# Side-chain changes in a minibinder against a dual specificity phosphatase

A phenylalanine set in a loop, near an arginine and a glutamate, marks this site on a dual specificity protein phosphatase from Euteleosteomorpha.

Target sequence: MKKSSPAKQLPPPAEVTVPDNEVTVQQLNELLANSSGFYSLPTQHFNEVFPRIYVGNAFVGQNLMRLQKLGVTHILNAAEGNSFMHVNTNAEFYAGSGIAYHGIQANDKPQFNISNYFEEAADFIDKALAHNNGKGKVYVHCREGYSRSPTIVIAYLMMRHKLDARVAVATVRMKREIGPNDGFLRQLCQLNEKLAKEGKLKGVMPVMAAKLKAK

Starting minibinder, 73 residues: SLREARDRFARRSFEARSGQERRAYIYLASVLGRLIGATDPDERAYLRRRLRELGEYYGPEEARQVREALRDD

Computed backbone of the complex, before any changes:
Amino acid sequence: MKKSSPAKQLPPPAEVTVPDNEVTVQQLNELLANSSGFYSLPTQHFNEVFPRIYVGNAFVGQNLMRLQKLGVTHILNAAEGNSFMHVNTNAEFYAGSGIAYHGIQANDKPQFNISNYFEEAADFIDKALAHNNGKGKVYVHCREGYSRSPTIVIAYLMMRHKLDARVAVATVRMKREIGPNDGFLRQLCQLNEKLAKEGKLKGVMPVMAAKLKAK
Amino acid sequence: SLREARDRFARRSFEARSGQERRAYIYLASVLGRLIGATDPDERAYLRRRLRELGEYYGPEEARQVREALRDD
């Protein structure tokens, strides 16, 4: 006899309805956390986190032969600069390789306003993806591919694919271990609030957004 | 060993009380993890240099643990 008695034993949490426009840093951190609690560290130099968009570190980002073998046409250095926490490349470094370059001088610090670069970075990614009749590929990197460059790509997904911050973070995290600093996560929450107020997000969890599209 | 150092830094990242401290340990563990799996000599040399730089940047205890781990490599 396989009759269950689920309702009496489990006071399941009522279906949680959170205002879909409110995203917190804690919620984003929960999406980034490993279920075992031991590692949220990248295991590969780079990953394709969205079709033709790579997030990776400086080792591959400075390796022209590996980039060319991947078919990368555009590179975005989210850590341009001369310090040991930056990557000292520029357009001349890639000259003659067929790879277009864009540099952002971001610091991996919570106080750094990386959101000032979201629009220009998204424009460069759009240009990359449109390149060669839609076959271009963009490598978005910082020193480690862990904080600055994932933040840039997450913001791109939010602004151009209308994903709320939770969905965008989960989309990238499913492909690569990442951990934007708390200040960057706060700036993604602020971007989410702005886009939601402007009607530029799908507005709800993916399941709820899918129901709306069915109409 | 490299694995022991990586696991120690990873554990410290979960125990960290500040975001800056957490990030320091995450970066050290990440570079160690890549070094463990690297076979290309140029990549290994790059990762070893990077690991020393990060250890010294974060403090004398981190630098010591990095030096010990690299000595066994």

That phenylalanine, target F84, lay against binder helix 3, which also reached target H45, F59, R143 and E144. Binder helix 2 ran past target L41 and Y146, and helix 1 touched target F38. All structures and binding outcomes here were computed, and none was measured. Each step was made from the best design so far and compared with it.

## Step 1: R23->K

R23->K, in binder helix 2, decreased predicted affinity and was dropped. The arginine had hydrogen-bonded to the backbone of target G179 and rested against N181. Lysine keeps the positive charge but lacks the flat guanidinium group. The variant could not be placed reliably, so the cause remained uncertain.

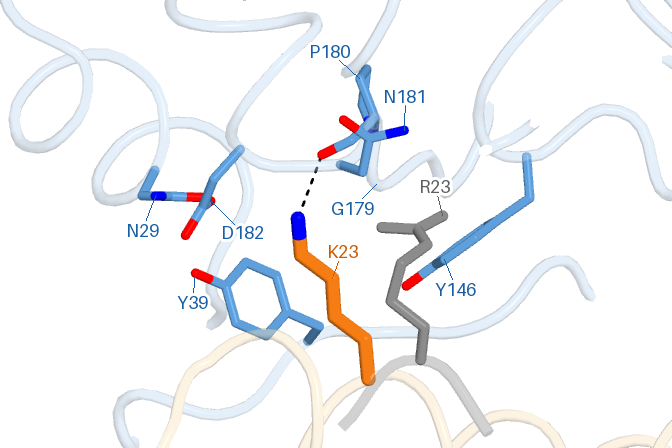
Binder R23->K, with the old side chain gray, the new one orange and target residues, including G179 and N181, blue. In every panel, a dashed line is a polar contact in that particular model; only those that persist from model to model count as bonds in the text.

## Step 2: R34->F

R34->F brought a large predicted gain and was carried forward. This helix 2 arginine had touched target H45 and formed a salt bridge with E144, but also sat near the like charge of target R176. Phenylalanine lay along target P42, T43, Q44 and H45. Broader packing and relief from repulsion probably outweighed the lost salt bridge.

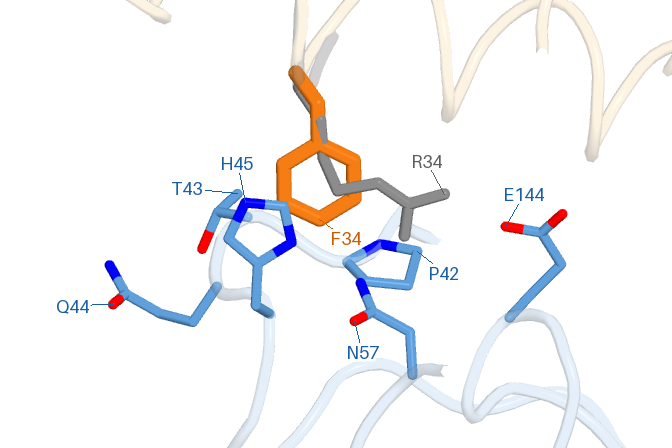
Binder R34->F beside target P42, T43, Q44, H45 and E144.

## Step 3: E43->Y/E53->S

E43->Y/E53->S was computed to be strongly unfavorable and was discarded. On binder helix 3, E43 had hydrogen-bonded to target H45 and touched F59, while binder E53 had leaned on target F84. No dependable binding arrangement emerged, and the two changes could not be judged separately.

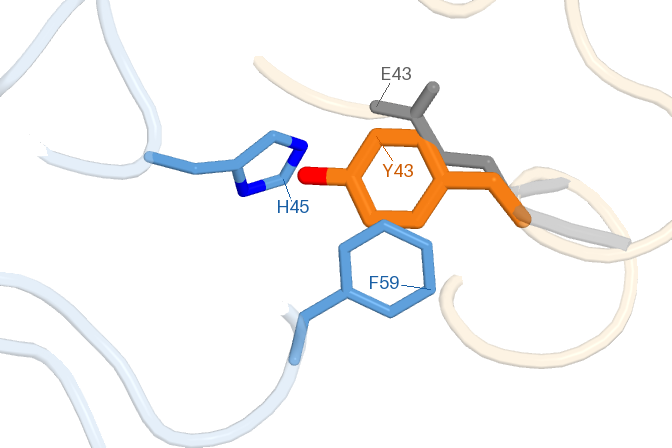
Binder E43->Y, laid onto the earlier design's pose, with target H45 and F59.

## Step 4: F14->I/F34->Q

Predicted affinity fell with F14->I/F34->Q, and neither change was kept. Isoleucine preserved the helix 1 contact with target F38, but glutamine only grazed the loop that binder F34 had covered. Looser packing there plausibly contributed, despite a new hydrogen bond from binder S30 to the target P42 backbone and a salt bridge from binder D40 to target R66.

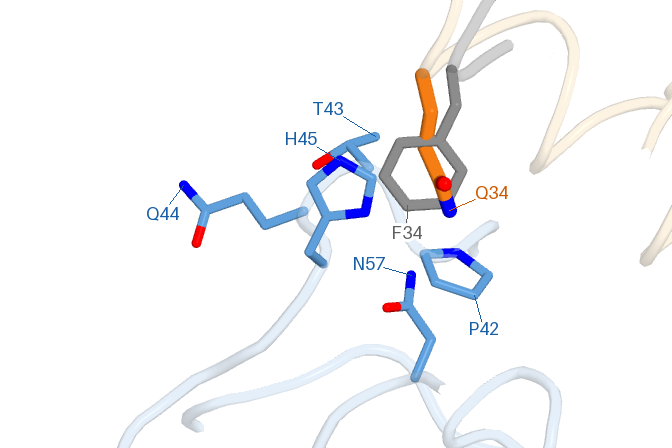
Binder F34->Q with target P42, T43, Q44, H45 and N57.

## Step 5: F34->G

F34->G was predicted to impair binding severely, so phenylalanine stayed. Glycine made no lasting contact with the target, and a salt bridge between binder D40 and target R66 did not compensate. Losing the ring's packing was the likely cause, although glycine can also destabilize a helix.

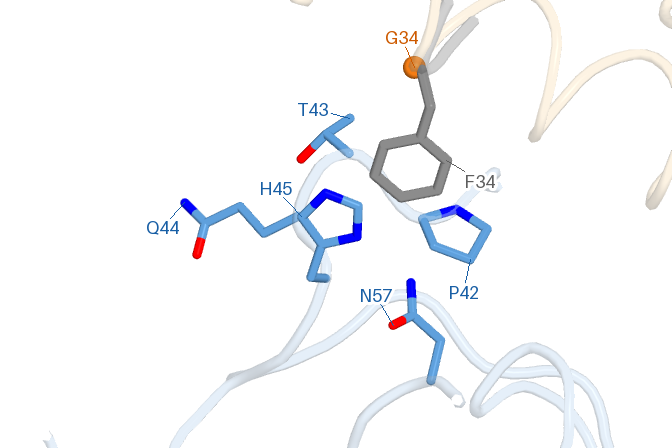
Binder F34->G beside the target loop from P42 to H45.

## Step 6: Y27->S

Y27->S produced a large predicted loss and was set aside. From helix 2, the tyrosine had nestled against target M85, E144 and Y146 and hydrogen-bonded to D108. Serine, apparently too short for either job, only brushed M85 and E144. The binder shifted: its R23 traded target G179 and N181 for D108, and its R50 lost the salt bridge to target E144.

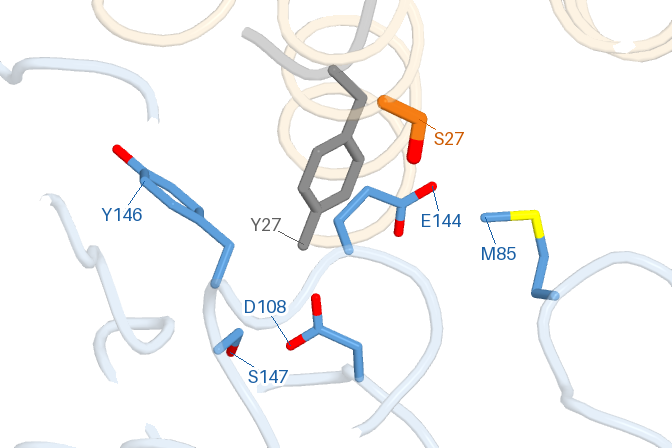
Binder Y27->S among target M85, D108, E144 and Y146.

## Step 7: S30->N/R50->F

S30->N/R50->F was expected to hurt binding greatly and was not retained. On helix 2, asparagine turned serine's faint contacts into packing against target L41 and a hydrogen bond to the P42 backbone. On helix 3, phenylalanine still met target F84 and R143, but lost arginine's hydrogen bond to the F84 backbone and salt bridge with E144. Binder R23 and I26 also lost contacts. Either change could have been responsible.

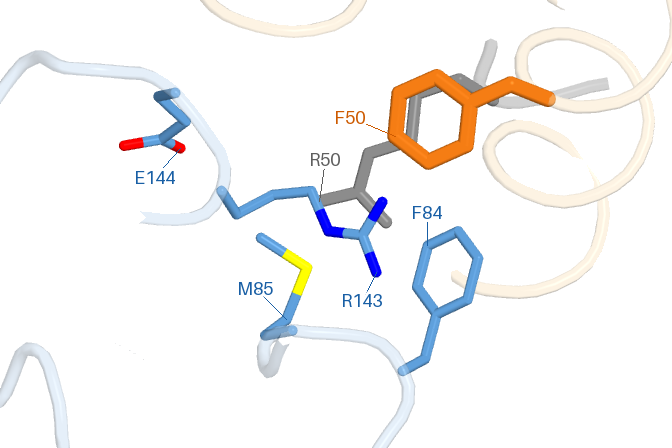
Binder R50->F with target F84, M85, R143 and E144.

## Step 8: E43->I

E43->I sharply decreased predicted affinity, and glutamate remained. Isoleucine is hydrophobic and cannot reproduce the side-chain hydrogen bond to target H45. This suggested a need for a suitable polar partner there, though the modelled complex was too uncertain to show new contacts.

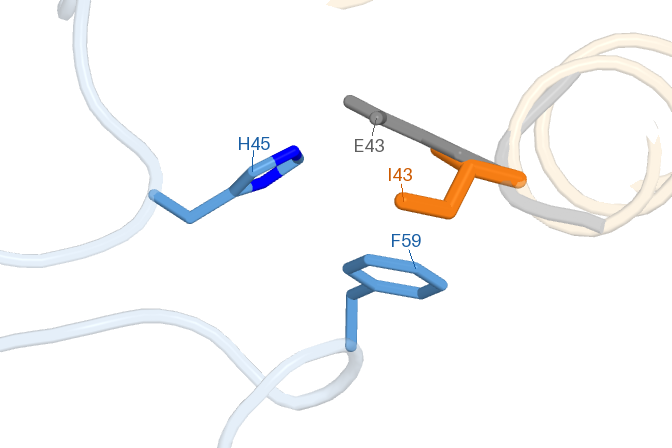
Binder E43->I, superimposed on the earlier design's pose, near target H45 and F59.

## Step 9: F14->R/Q20->E

F14->R/Q20->E was computed to be favorable and became the best design so far. Arginine packed against target F38, as phenylalanine had. On helix 2, glutamine had lacked a steady partner, whereas glutamate lightly touched target K109, perhaps adding charge attraction. Binder S30 gained a hydrogen bond to the target P42 backbone, while binder R23, Y27 and F34 each gave up a contact. Neither change could be credited alone.

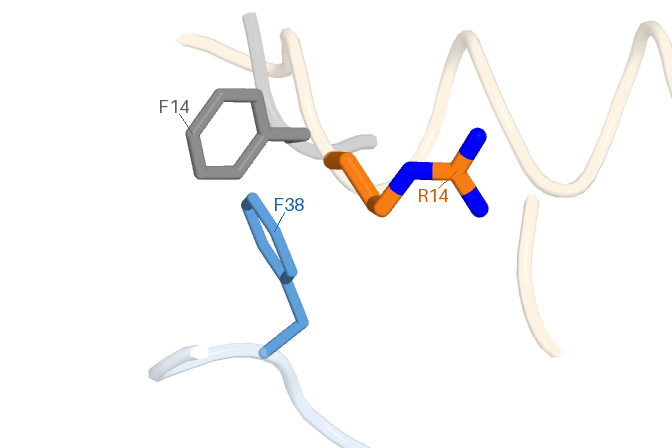
Binder F14->R next to target F38.

## Step 10: S30->W/L54->W

A large predicted loss followed S30->W/L54->W, which was dropped. Binder W30 kept the hydrogen bond to the target P42 backbone and added packing against L41, P42 and E144. On helix 3, W54 reached target M85 as well as F84. Meanwhile binder R23 parted from target Y146, and binder A29 from target L41. The bulky rings may have crowded the interface, but the contacts did not settle this.

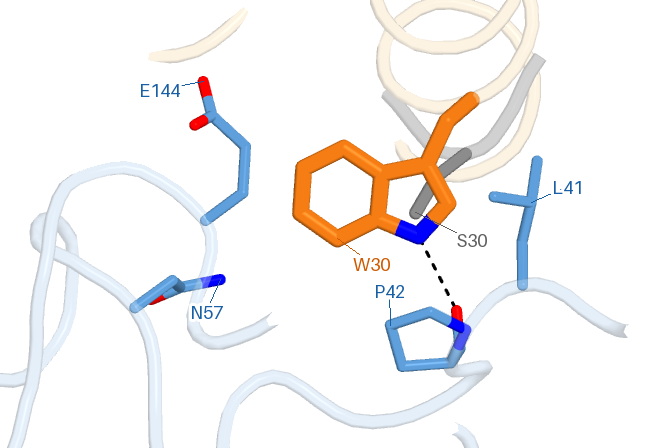
Binder S30->W with target L41, P42, N57 and E144.

## Step 11: F34->S/Y46->W

F34->S/Y46->W was predicted to impair binding heavily and was discarded. Serine only skimmed target T43, where phenylalanine had covered T43, Q44 and H45. On helix 3, tryptophan kept tyrosine's contact with target F59 and added A58, but lost the hydrogen bond to R143. New salt bridges elsewhere, to target D108 and R66, did not rescue the pair.

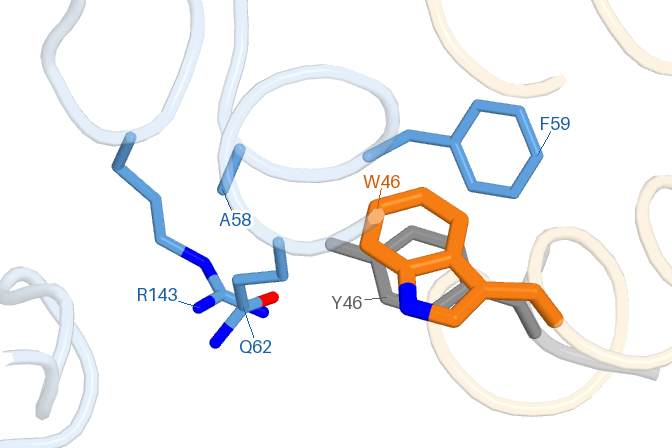
Binder Y46->W near target A58, F59, Q62 and R143.

## Step 12: F34->S

F34->S alone was computed to be strongly unfavorable and was also rejected. Only a glancing contact with target H45 remained at this position. Serine was thus enough for a large loss, leaving the effect of Y46->W unknown. Together with glutamine and glycine, it suggested that this target loop favored a broad, nonpolar face.

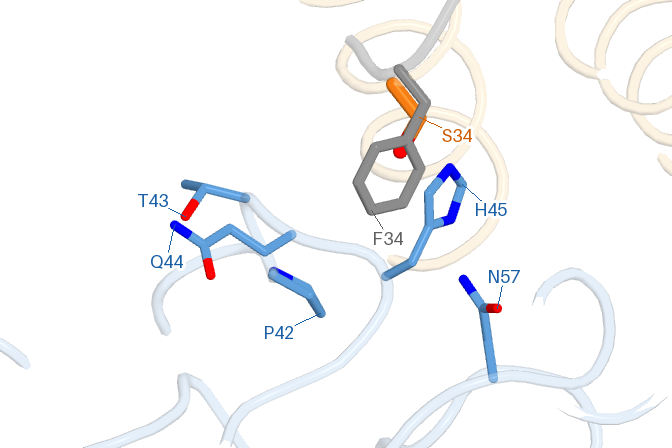
Binder F34->S alongside target T43, Q44 and H45.

## Step 13: E43->R

Predicted affinity dropped steeply with E43->R, which was not kept. Glutamate had hydrogen-bonded to target H45 and touched F59, while the arginine variant had no trustworthy placement. Tyrosine, isoleucine and arginine all removed the carboxylate, the simplest shared explanation for their results.

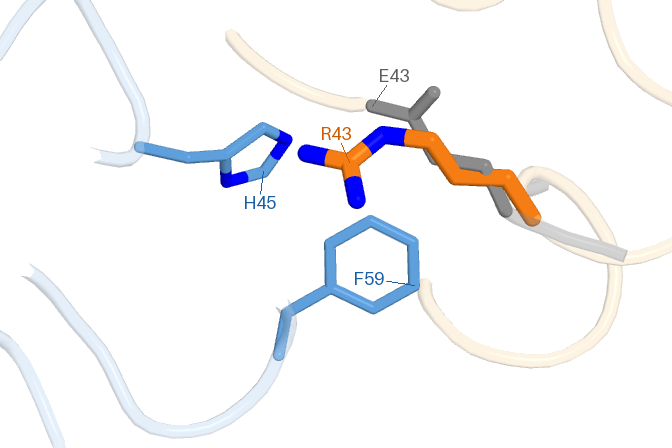
Binder E43->R, overlaid on the earlier design's pose, with target H45 and F59.

## Step 14: R50->Y

R50->Y increased predicted affinity and was carried forward. Arginine had formed a salt bridge with target E144 while lying close to the positive R143. Tyrosine kept the packing against target F84 and R143, and both touched and hydrogen-bonded to E144. It probably removed repulsion while preserving a polar link. The phenylalanine of step 7 lacked that hydroxyl, although the accompanying S30->N clouded the comparison.

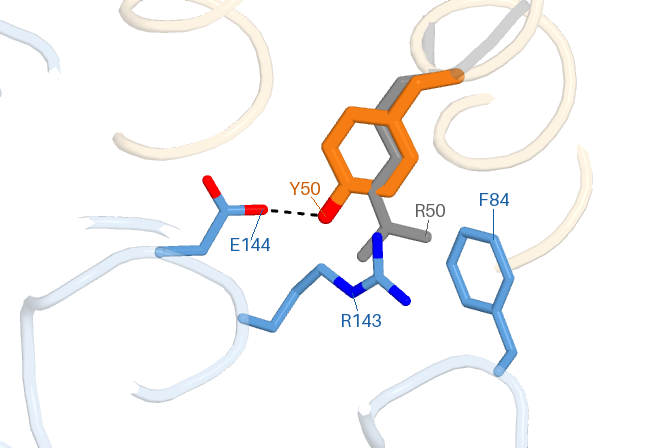
Binder R50->Y among target F84, R143 and E144.

## Step 15: S30->A

S30->A left predicted affinity essentially unchanged, so serine stayed. Alanine lost the hydrogen bond to the target P42 backbone but packed against L41 and P42, and binder F34 regained contact with P42. The hydrogen bond appeared dispensable, perhaps because packing replaced it.

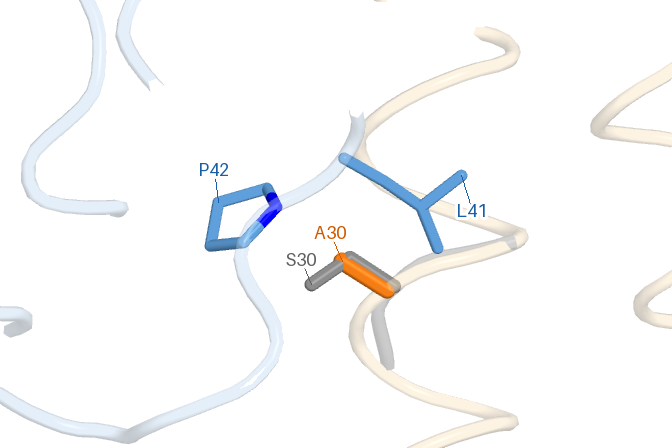
Binder S30->A beside target L41 and P42.

## Step 16: Y46->R

Y46->R was computed to be about neutral and was not adopted. Arginine rested against target F59, as tyrosine had. Binder L47 also met F59 and binder Y50 gained a hydrogen bond to target R143, while binder E43 lost its hydrogen bond to target H45. These shifts may have balanced out, and they suggested that the value of E43 went beyond that bond.

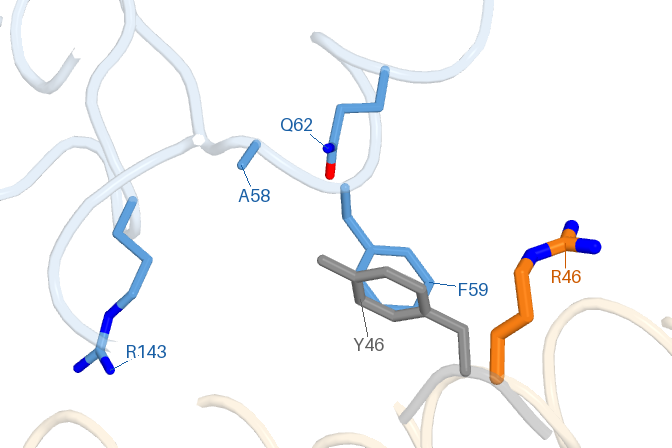
Binder Y46->R with target A58, F59, Q62 and R143.

## The final design

The best design overall carried F14->R/Q20->E/R34->F/R50->Y. Its predicted binding was far better than that of the start, and its interface was modelled with confidence.

Final sequence: SLREARDRFARRSREARSGEERRAYIYLASVLGFLIGATDPDERAYLRRYLRELGEYYGPEEARQVREALRDD

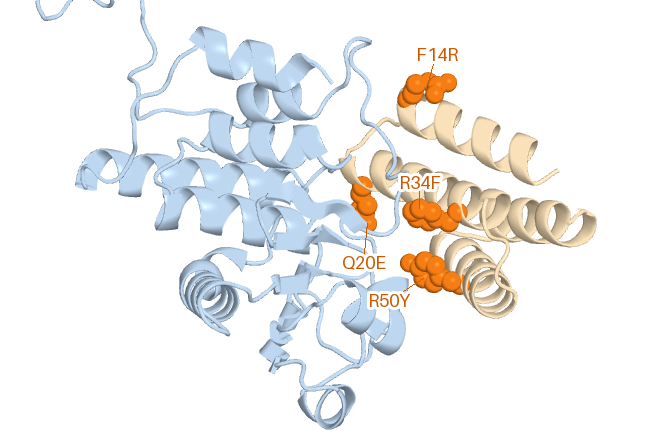
The whole final complex, with the target pale blue, the binder pale orange and side chains that differ from the start as orange spheres.

## What this target wants from a binder

On binder helix 2, the predictions favored phenylalanine at position 34, against target T43, Q44 and H45, and tyrosine at 27, packing among target M85, E144 and Y146 while hydrogen-bonding to D108. Arginine was preferred to lysine at 23. On helix 3, they favored glutamate at 43, which in the final model paired with target H45 and R66, and tyrosine at 50, which offered target F84, R143 and E144 an uncharged ring with a hydroxyl. Binder E53, L54 and Y57 completed the packing around target F84.

Binder R14 and E20 were favored as a pair. Position 30 accepted a small serine or alanine, and position 46 either tyrosine or arginine. The predictions argued against small or polar residues at 34, shrinking Y27 to serine, or removing the acid at 43. They also disfavored paired tryptophans at 30 and 54, even though both added contacts.